Biochemist: Which surface of the target does the binder cover?

Structural biologist: The target is a DUF1330 domain-containing protein from Actinomycetes, and the nanobody covers a helical stretch near its C-terminus and the strand that follows. Every structure and binding effect we discuss is computed, not measured.

Biochemist: The target sequence is: MTVRLCALLWPHDGKDTELRRYEDAVLPLLTEHGGTLVARETVTRTSPDDPLEIHVLEFRDQAGLDGYLTDPRRLALEDDRVRAIARSQVLRLRA

The starting nanobody, numbered sequentially rather than by an antibody scheme, is: QVQLQESGGGLVQAGGSLRLSCAASGNISSLFGLGWYRQAPGKEREFVAAILWNGVLNYADSVKGRFTISRDNAKNTVYLQMNSLKPEDTAVYYCASVDGSYWGQGTQVTVSS

Predicted structure:
């Protein structure tokens, strides 16, 4: 069953570039797990309440999402993620 | 909504052990897993360990062999067993969902020599 997600990402103060660099490194791994980056949008932020980036991701099934989340290359970058990204929100979307 | 509450922090001598707990409540089925993160004074936050709901475990190199993450599904609780503690493990430990959406308030761990 197809899994569709919307991720909203907030950087730590002054960490916009680091957020983009982390995402640039991990998003290409999606295709190895049956995933597709449907959209990657940068928000024109007017307050700290606005995220910096919004991603729409789609996987053929839950196993693909699980594989992406546990990819050793992604897991090796966890320190980069937590240093760059202060907050996330992930929504499951209807397929 | 999900709420995460840490417990089990405290003061311990080097070489000792502590067990941290993270009790999760609310819409837990929407999470992909839980993890532990820590931040020492004057340092950036760093990853410690995570357990995904598919059972996959991830540990930072600095804690491998000393820390064990586990889950009790009946209690919706994730544990971090910390053995062979070192002064450099001193930090505030946070429980968070692995996607970064929910964070606990933190529990202090202090390891004295």
């Amino acid at each position: 069953m197809t899994v569709r997600l919307c991720a909203l990402l907030w950087p730590h103060d002054g960490k916009d570039t680091e957020l983009r660099r982390y995402e640039d490194a991990v998003l290409p791994l999606l295709t190895e797990h049956g995933g597709t980056l449907v959209a990657r949008e940068t928000v024109t932020r007017t307050s700290p309440d606005d995220p910096l980036e919004i991603h729409v991701l789609e996987f053929r099934d839950q196993a693909g999402l699980d594989g992406y989340l546990t990819d050793p290359r992604r897991l090796a970058l966890e320190d980069d993620r937590v240093r760059a990204i202060a907050r996330s929100q992930v929504l499951r979307l209807r397929a | 909504q999900v709420q995460l509450q840490e417990s089990g922090g405290g003061l311990v001598q080097a070489g000792g052990s502590l067990r941290l707990s993270c009790a999760a409540s609310g819409n837990i089925s929407s999470l992909f897993g839980l993890g532990w993160y820590r931040q020492a004074p004057g340092k950036e936050r760093e990853f410690v360990a995570a357990i995904l709901w598919n059972g996959v475990l991830n540990y930072a190199d600095s804690v491998k062999g000393r820390f064990t993450i586990s889950r009790d599904n009946a209690k919706n609780t994730v544990y971090l067993q910390m053995n062979s503690l070192k002064p450099e493990d001193t930090a505030v430990y946070y429980c968070a969902s692995v996607d970064g959406s929910y964070w606990g308030q933190g529990t202090q761990v202090t390891v004295s020599s």

It serves as the reference until a design outranks it. What does D99N, in CDR3, do?

Structural biologist: Predicted affinity decreases. Both residues hydrogen-bond through their backbone to the target's S88 and rest against V90, so the contacts don't explain it. The lost negative charge may matter.

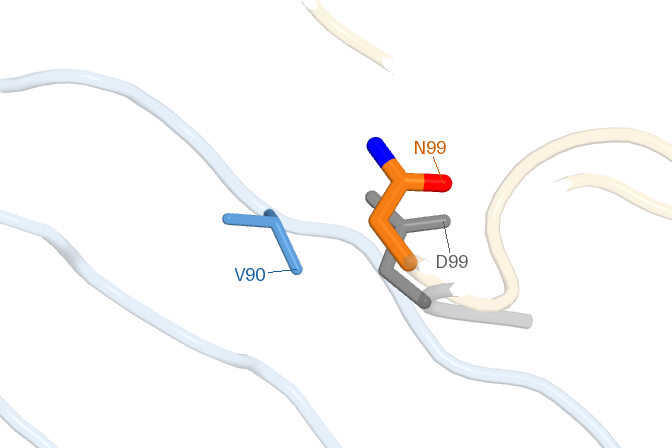
D99N near target V90, with the old side chain gray, the new one orange and target residues blue. Dashes in these pictures mark polar contacts in a single prediction; the text goes by what most predictions agree on, which may be fewer bonds.

Biochemist: And N54D, in CDR2?

Structural biologist: It is computed to be strongly unfavorable, and no reliable pose emerges. N54 only grazes the target's D66 and T70. A carboxylate there might be repelled by D66.

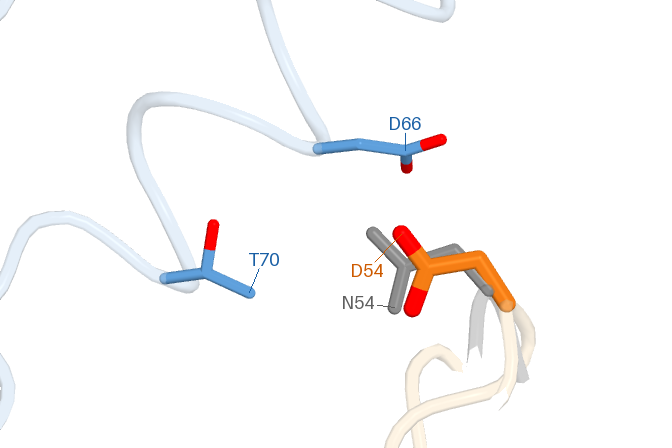
N54D laid onto the reference pose, with target D66 and T70.

Biochemist: What about N54H?

Structural biologist: It is far inferior by the score. Histidine packs against the target's D66, but the binder's framework loses contacts: E44 gives up its salt bridge to K15 and its packing on R83, and F47 its backbone hydrogen bond to D79. Charge repulsion alone therefore seems insufficient to explain this position's sensitivity.

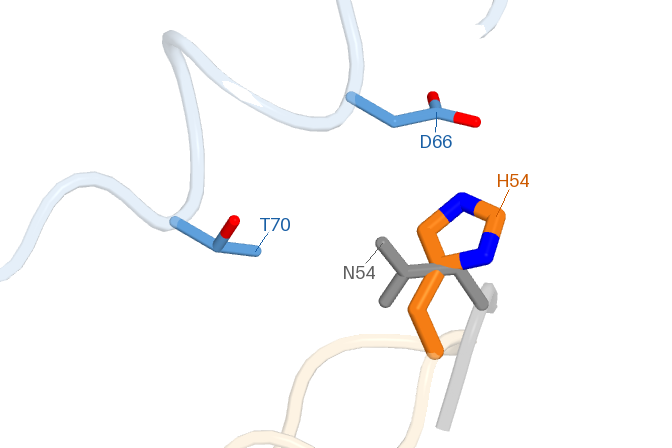
N54H beside target D66 and T70.

Biochemist: How does D99R fare?

Structural biologist: It is predicted to weaken binding sharply. D99 contacts the target's S88 and V90, whereas the arginine design has no trustworthy placement. Like D99N, this is consistent with a preference for negative charge.

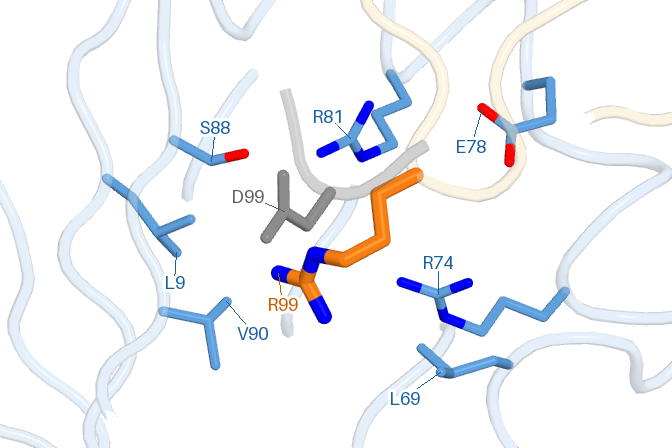
D99R with target residues including R74, E78, R81, S88 and V90.

Biochemist: What happens with V56L, in CDR2?

Structural biologist: Predicted affinity decreases steeply. Leucine lies against the target's T70, as valine does. The binder's N54 gains a hydrogen bond to D66, while its E44 loses the salt bridge to K15. Moving the side chain's branch outward may shift how the binder sits, though the local contact reveals no problem.

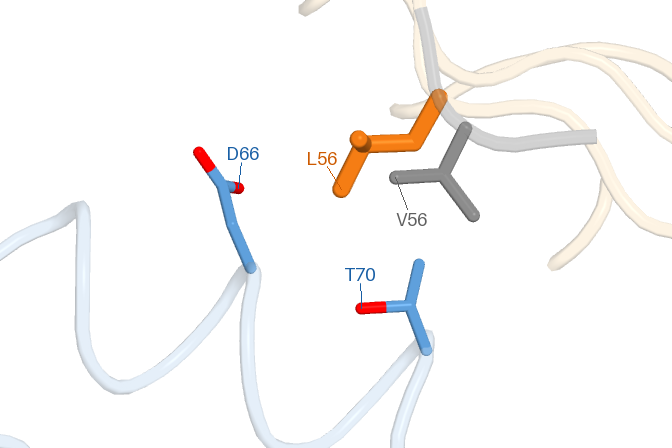
V56L with target D66 and T70.

Biochemist: And D99E?

Structural biologist: It is predicted to strengthen binding and becomes the reference. Glutamate keeps the charge, the backbone bond to the target's S88 and the packing on V90. The new contacts are elsewhere, with the binder's W53 settling against D66, L69 and T70. All three substitutions at 99 fit a preference for an acid, but the contacts leave open why the longer one is favored.

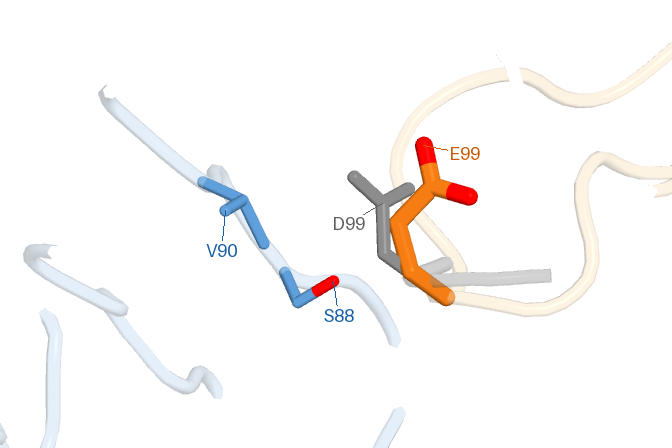
D99E beside target S88 and V90.

Biochemist: What does V98G do in CDR3?

Structural biologist: It is computed to be highly unfavorable, with no dependable pose. V98 hydrogen-bonds to the target's R81 through its backbone. Glycine could do that too, so I suspect the valine helps hold the loop in shape.

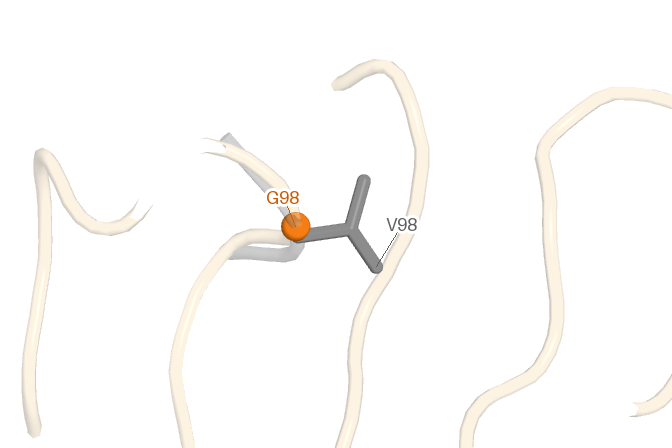
V98G laid onto the reference pose, with no target residue near enough to draw.

Biochemist: How about N58H, in CDR2?

Structural biologist: It is inferior by the score. Histidine keeps asparagine's hydrogen bond to the backbone of target L75 and adds packing there. But the binder's Y37 loses its bond to E78, F47 leaves D79, and R45 trades a bond with A86 for one with R83. The ring may gain local contact at the framework's expense.

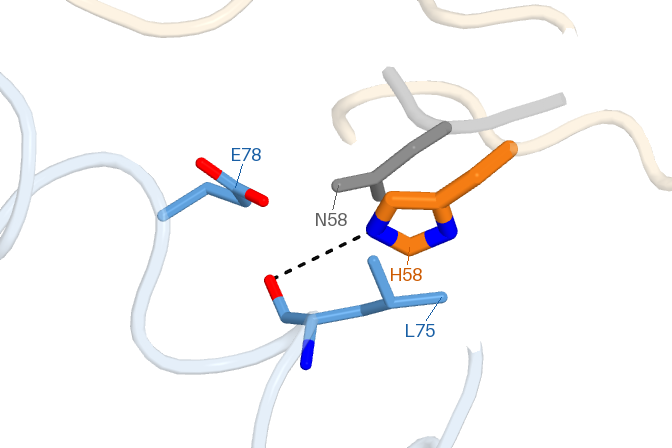
N58H with target L75 and E78.

Biochemist: And S101V, in CDR3?

Structural biologist: Predicted affinity decreases greatly, and the binder's placement becomes uncertain. The S101 hydroxyl hydrogen-bonds to the backbone of target S88. Valine cannot make that bond, and its branched shape may crowd the strand.

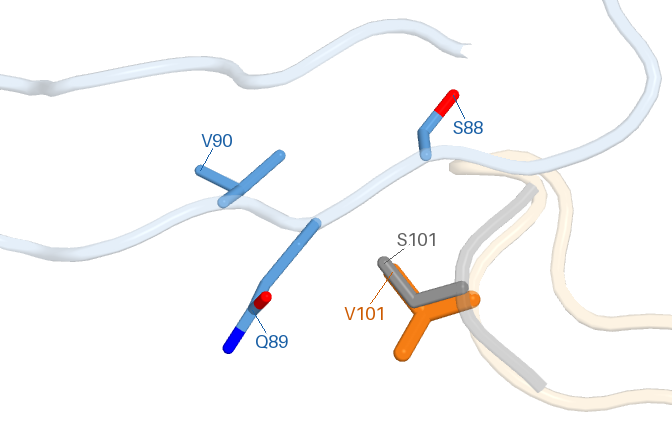
S101V beside target S88, Q89 and V90.

Biochemist: What comes of W53S, in CDR2?

Structural biologist: It is superior by the score, so the reference now carries D99E+W53S. Tryptophan lies against the target's D66, L69 and T70, while serine makes no lasting contact. The binder's F32 gains packing on V90, and its Y37 loses a hydrogen bond to R81. Removing the bulky ring may let the rest settle better. It also makes W53's contacts a doubtful explanation for the D99E result.

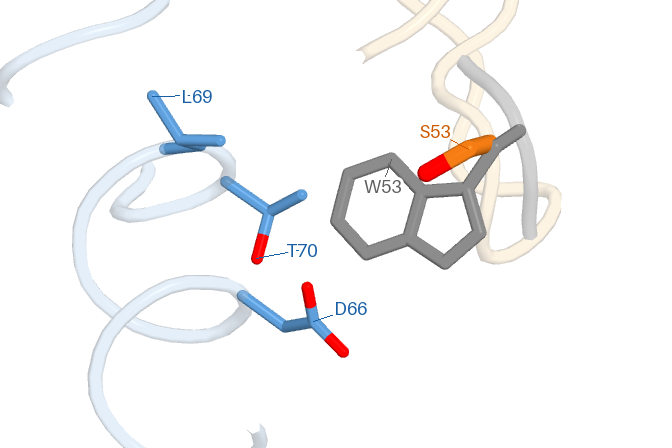
W53S with target D66, L69 and T70.

Biochemist: What about G100E, in CDR3?

Structural biologist: It is predicted to weaken binding. The backbone-to-backbone bond with target S88 survives, and glutamate adds a salt bridge to R81 and packing on R81 and R87. Those gains don't explain the result. Perhaps the loop needs glycine's backbone freedom, or the cost of stripping water from the carboxylate is too high.

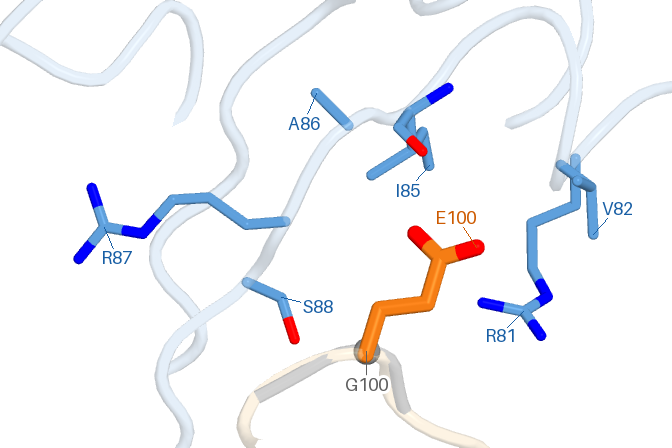
G100E with target residues including R81, R87 and S88.

Biochemist: How does N54F compare?

Structural biologist: It is computed to be unfavorable. Phenylalanine packs on the target's D66 and T70, which asparagine merely brushes. An acid and two different rings all do worse here, suggesting that a small, neutral residue suits this polar spot or the loop's own shape.

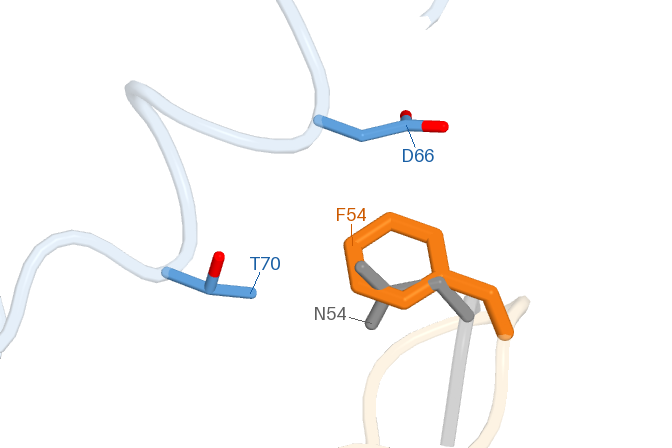
N54F beside target D66 and T70.

Biochemist: And F32K, in CDR1?

Structural biologist: Predicted affinity decreases drastically, and no convincing pose is found. F32 covers the target's L69, V90 and R92. Lysine would bring a positive charge onto two hydrophobic residues and beside an arginine, probably a poor match on both grounds.

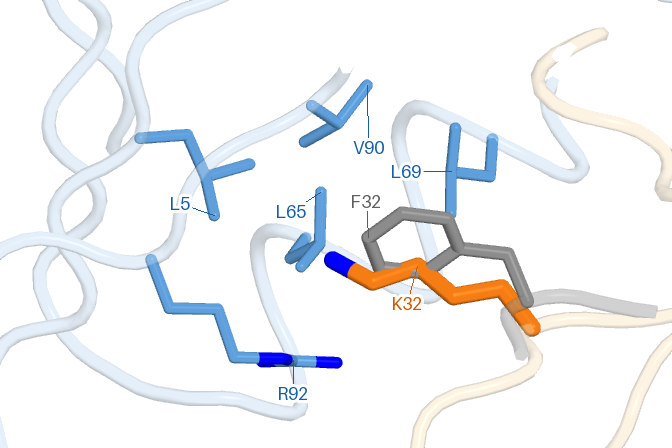
F32K laid onto the reference pose, with target L5, L65, L69, V90 and R92.

Biochemist: What does L52F do in CDR2?

Structural biologist: Predicted affinity increases, and the reference becomes D99E+W53S+L52F. In the previous reference, L52 reaches only the target's T70, whereas phenylalanine spans L69, T70 and L75. The binder's S101 also gains a hydrogen bond to S88. The broader ring probably shields more of this largely hydrophobic patch from water.

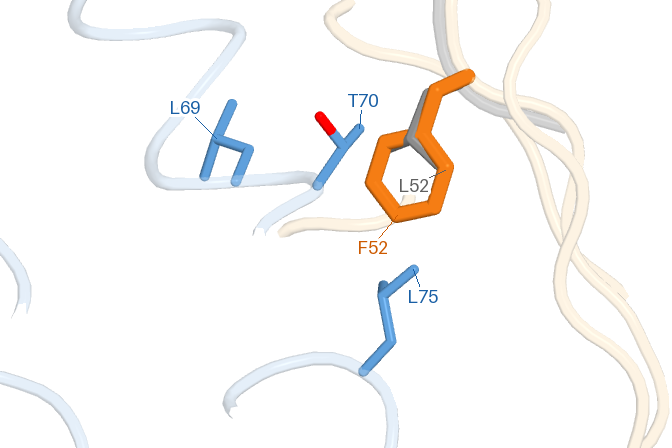
L52F with target L69, T70 and L75.

Biochemist: What about V56I?

Structural biologist: Predicted affinity is essentially unchanged, so valine stays. Both residues rest on the target's T70. Unlike leucine, isoleucine shares valine's branch at the beta carbon, which may be why it is tolerated, although V56L is judged against an earlier reference.

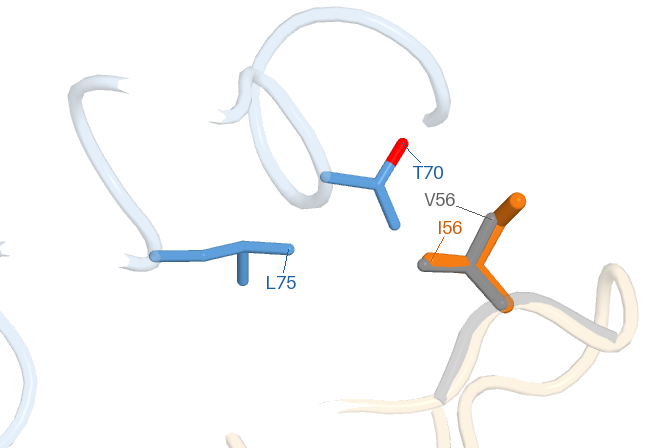
V56I near target T70 and L75.

Biochemist: And N58G?

Structural biologist: It is about level by the score, and asparagine is kept. Glycine gives up the hydrogen bond and packing with target L75. The binder's Y37 gains bonds to E78 and R81, R45 switches from A86 to R83, and S101 loses a bond to S88. These changes may offset each other. Taken with N58H, this suggests that added bulk at 58 costs more than lost contact.

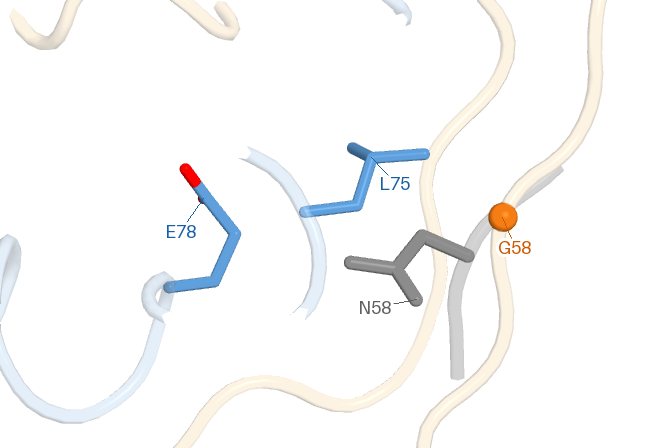
N58G with target L75 and E78.

Biochemist: How does F32L fare?

Structural biologist: It is computed to be roughly neutral, and the reference stands. Leucine keeps phenylalanine's packing on the target's L65 and L69 but loses R92. Alongside F32K, that suggests hydrophobic character matters more here than an aromatic ring.

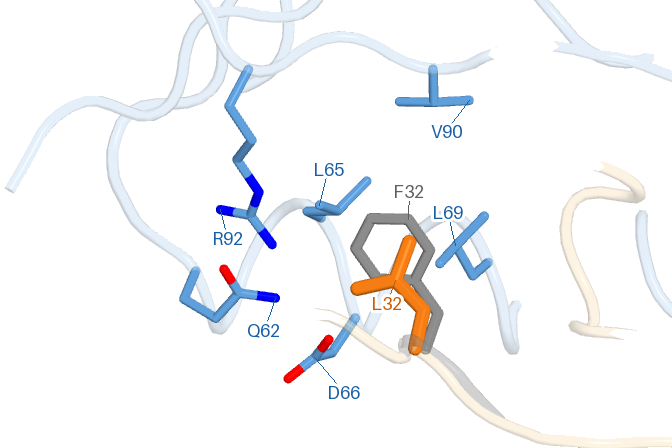
F32L with target residues including L65, L69, V90 and R92.

Biochemist: Which design is best overall?

Structural biologist: The one carrying L52F+W53S+D99E. It is far superior to the start by the score, and its interface is predicted with confidence. Its sequence is: QVQLQESGGGLVQAGGSLRLSCAASGNISSLFGLGWYRQAPGKEREFVAAIFSNGVLNYADSVKGRFTISRDNAKNTVYLQMNSLKPEDTAVYYCASVEGSYWGQGTQVTVSS

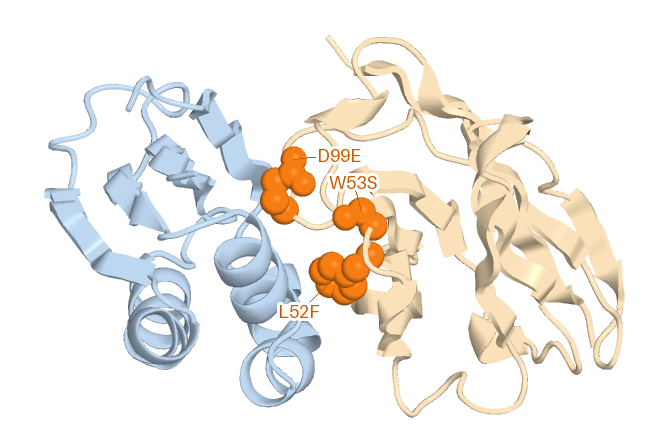
The whole final complex, with the target pale blue, the binder pale orange and the side chains of L52F+W53S+D99E as orange spheres.

Biochemist: So what does this target want from a binder?

Structural biologist: On the helical patch around the target's L65, L69, T70 and L75, the predictions favor hydrophobic cover: phenylalanine or leucine at binder position 32, phenylalanine at 52, and valine or isoleucine at 56. Beside these they favor modest side chains, with serine at 53, asparagine at 54, and asparagine or glycine at 58.

Along the target's R81, S88 and V90, they favor a CDR3 that relies heavily on backbone hydrogen bonds, with valine at 98, glutamate at 99, glycine at 100 and a serine hydroxyl at 101. The binder's framework completes the modelled interface. E44 pairs with the target's K15 and R83, Y37 and R45 lie against V82, and F47 rests on E78, though no design mutates these positions.

The predictions disfavor positive charge at binder positions 32 and 99, an acid at 54 or 100, rings at 53, 54 and 58, leucine at 56, glycine at 98 and valine at 101. Extra contacts alone are a poor guide, since several mutations add them and still lower predicted affinity.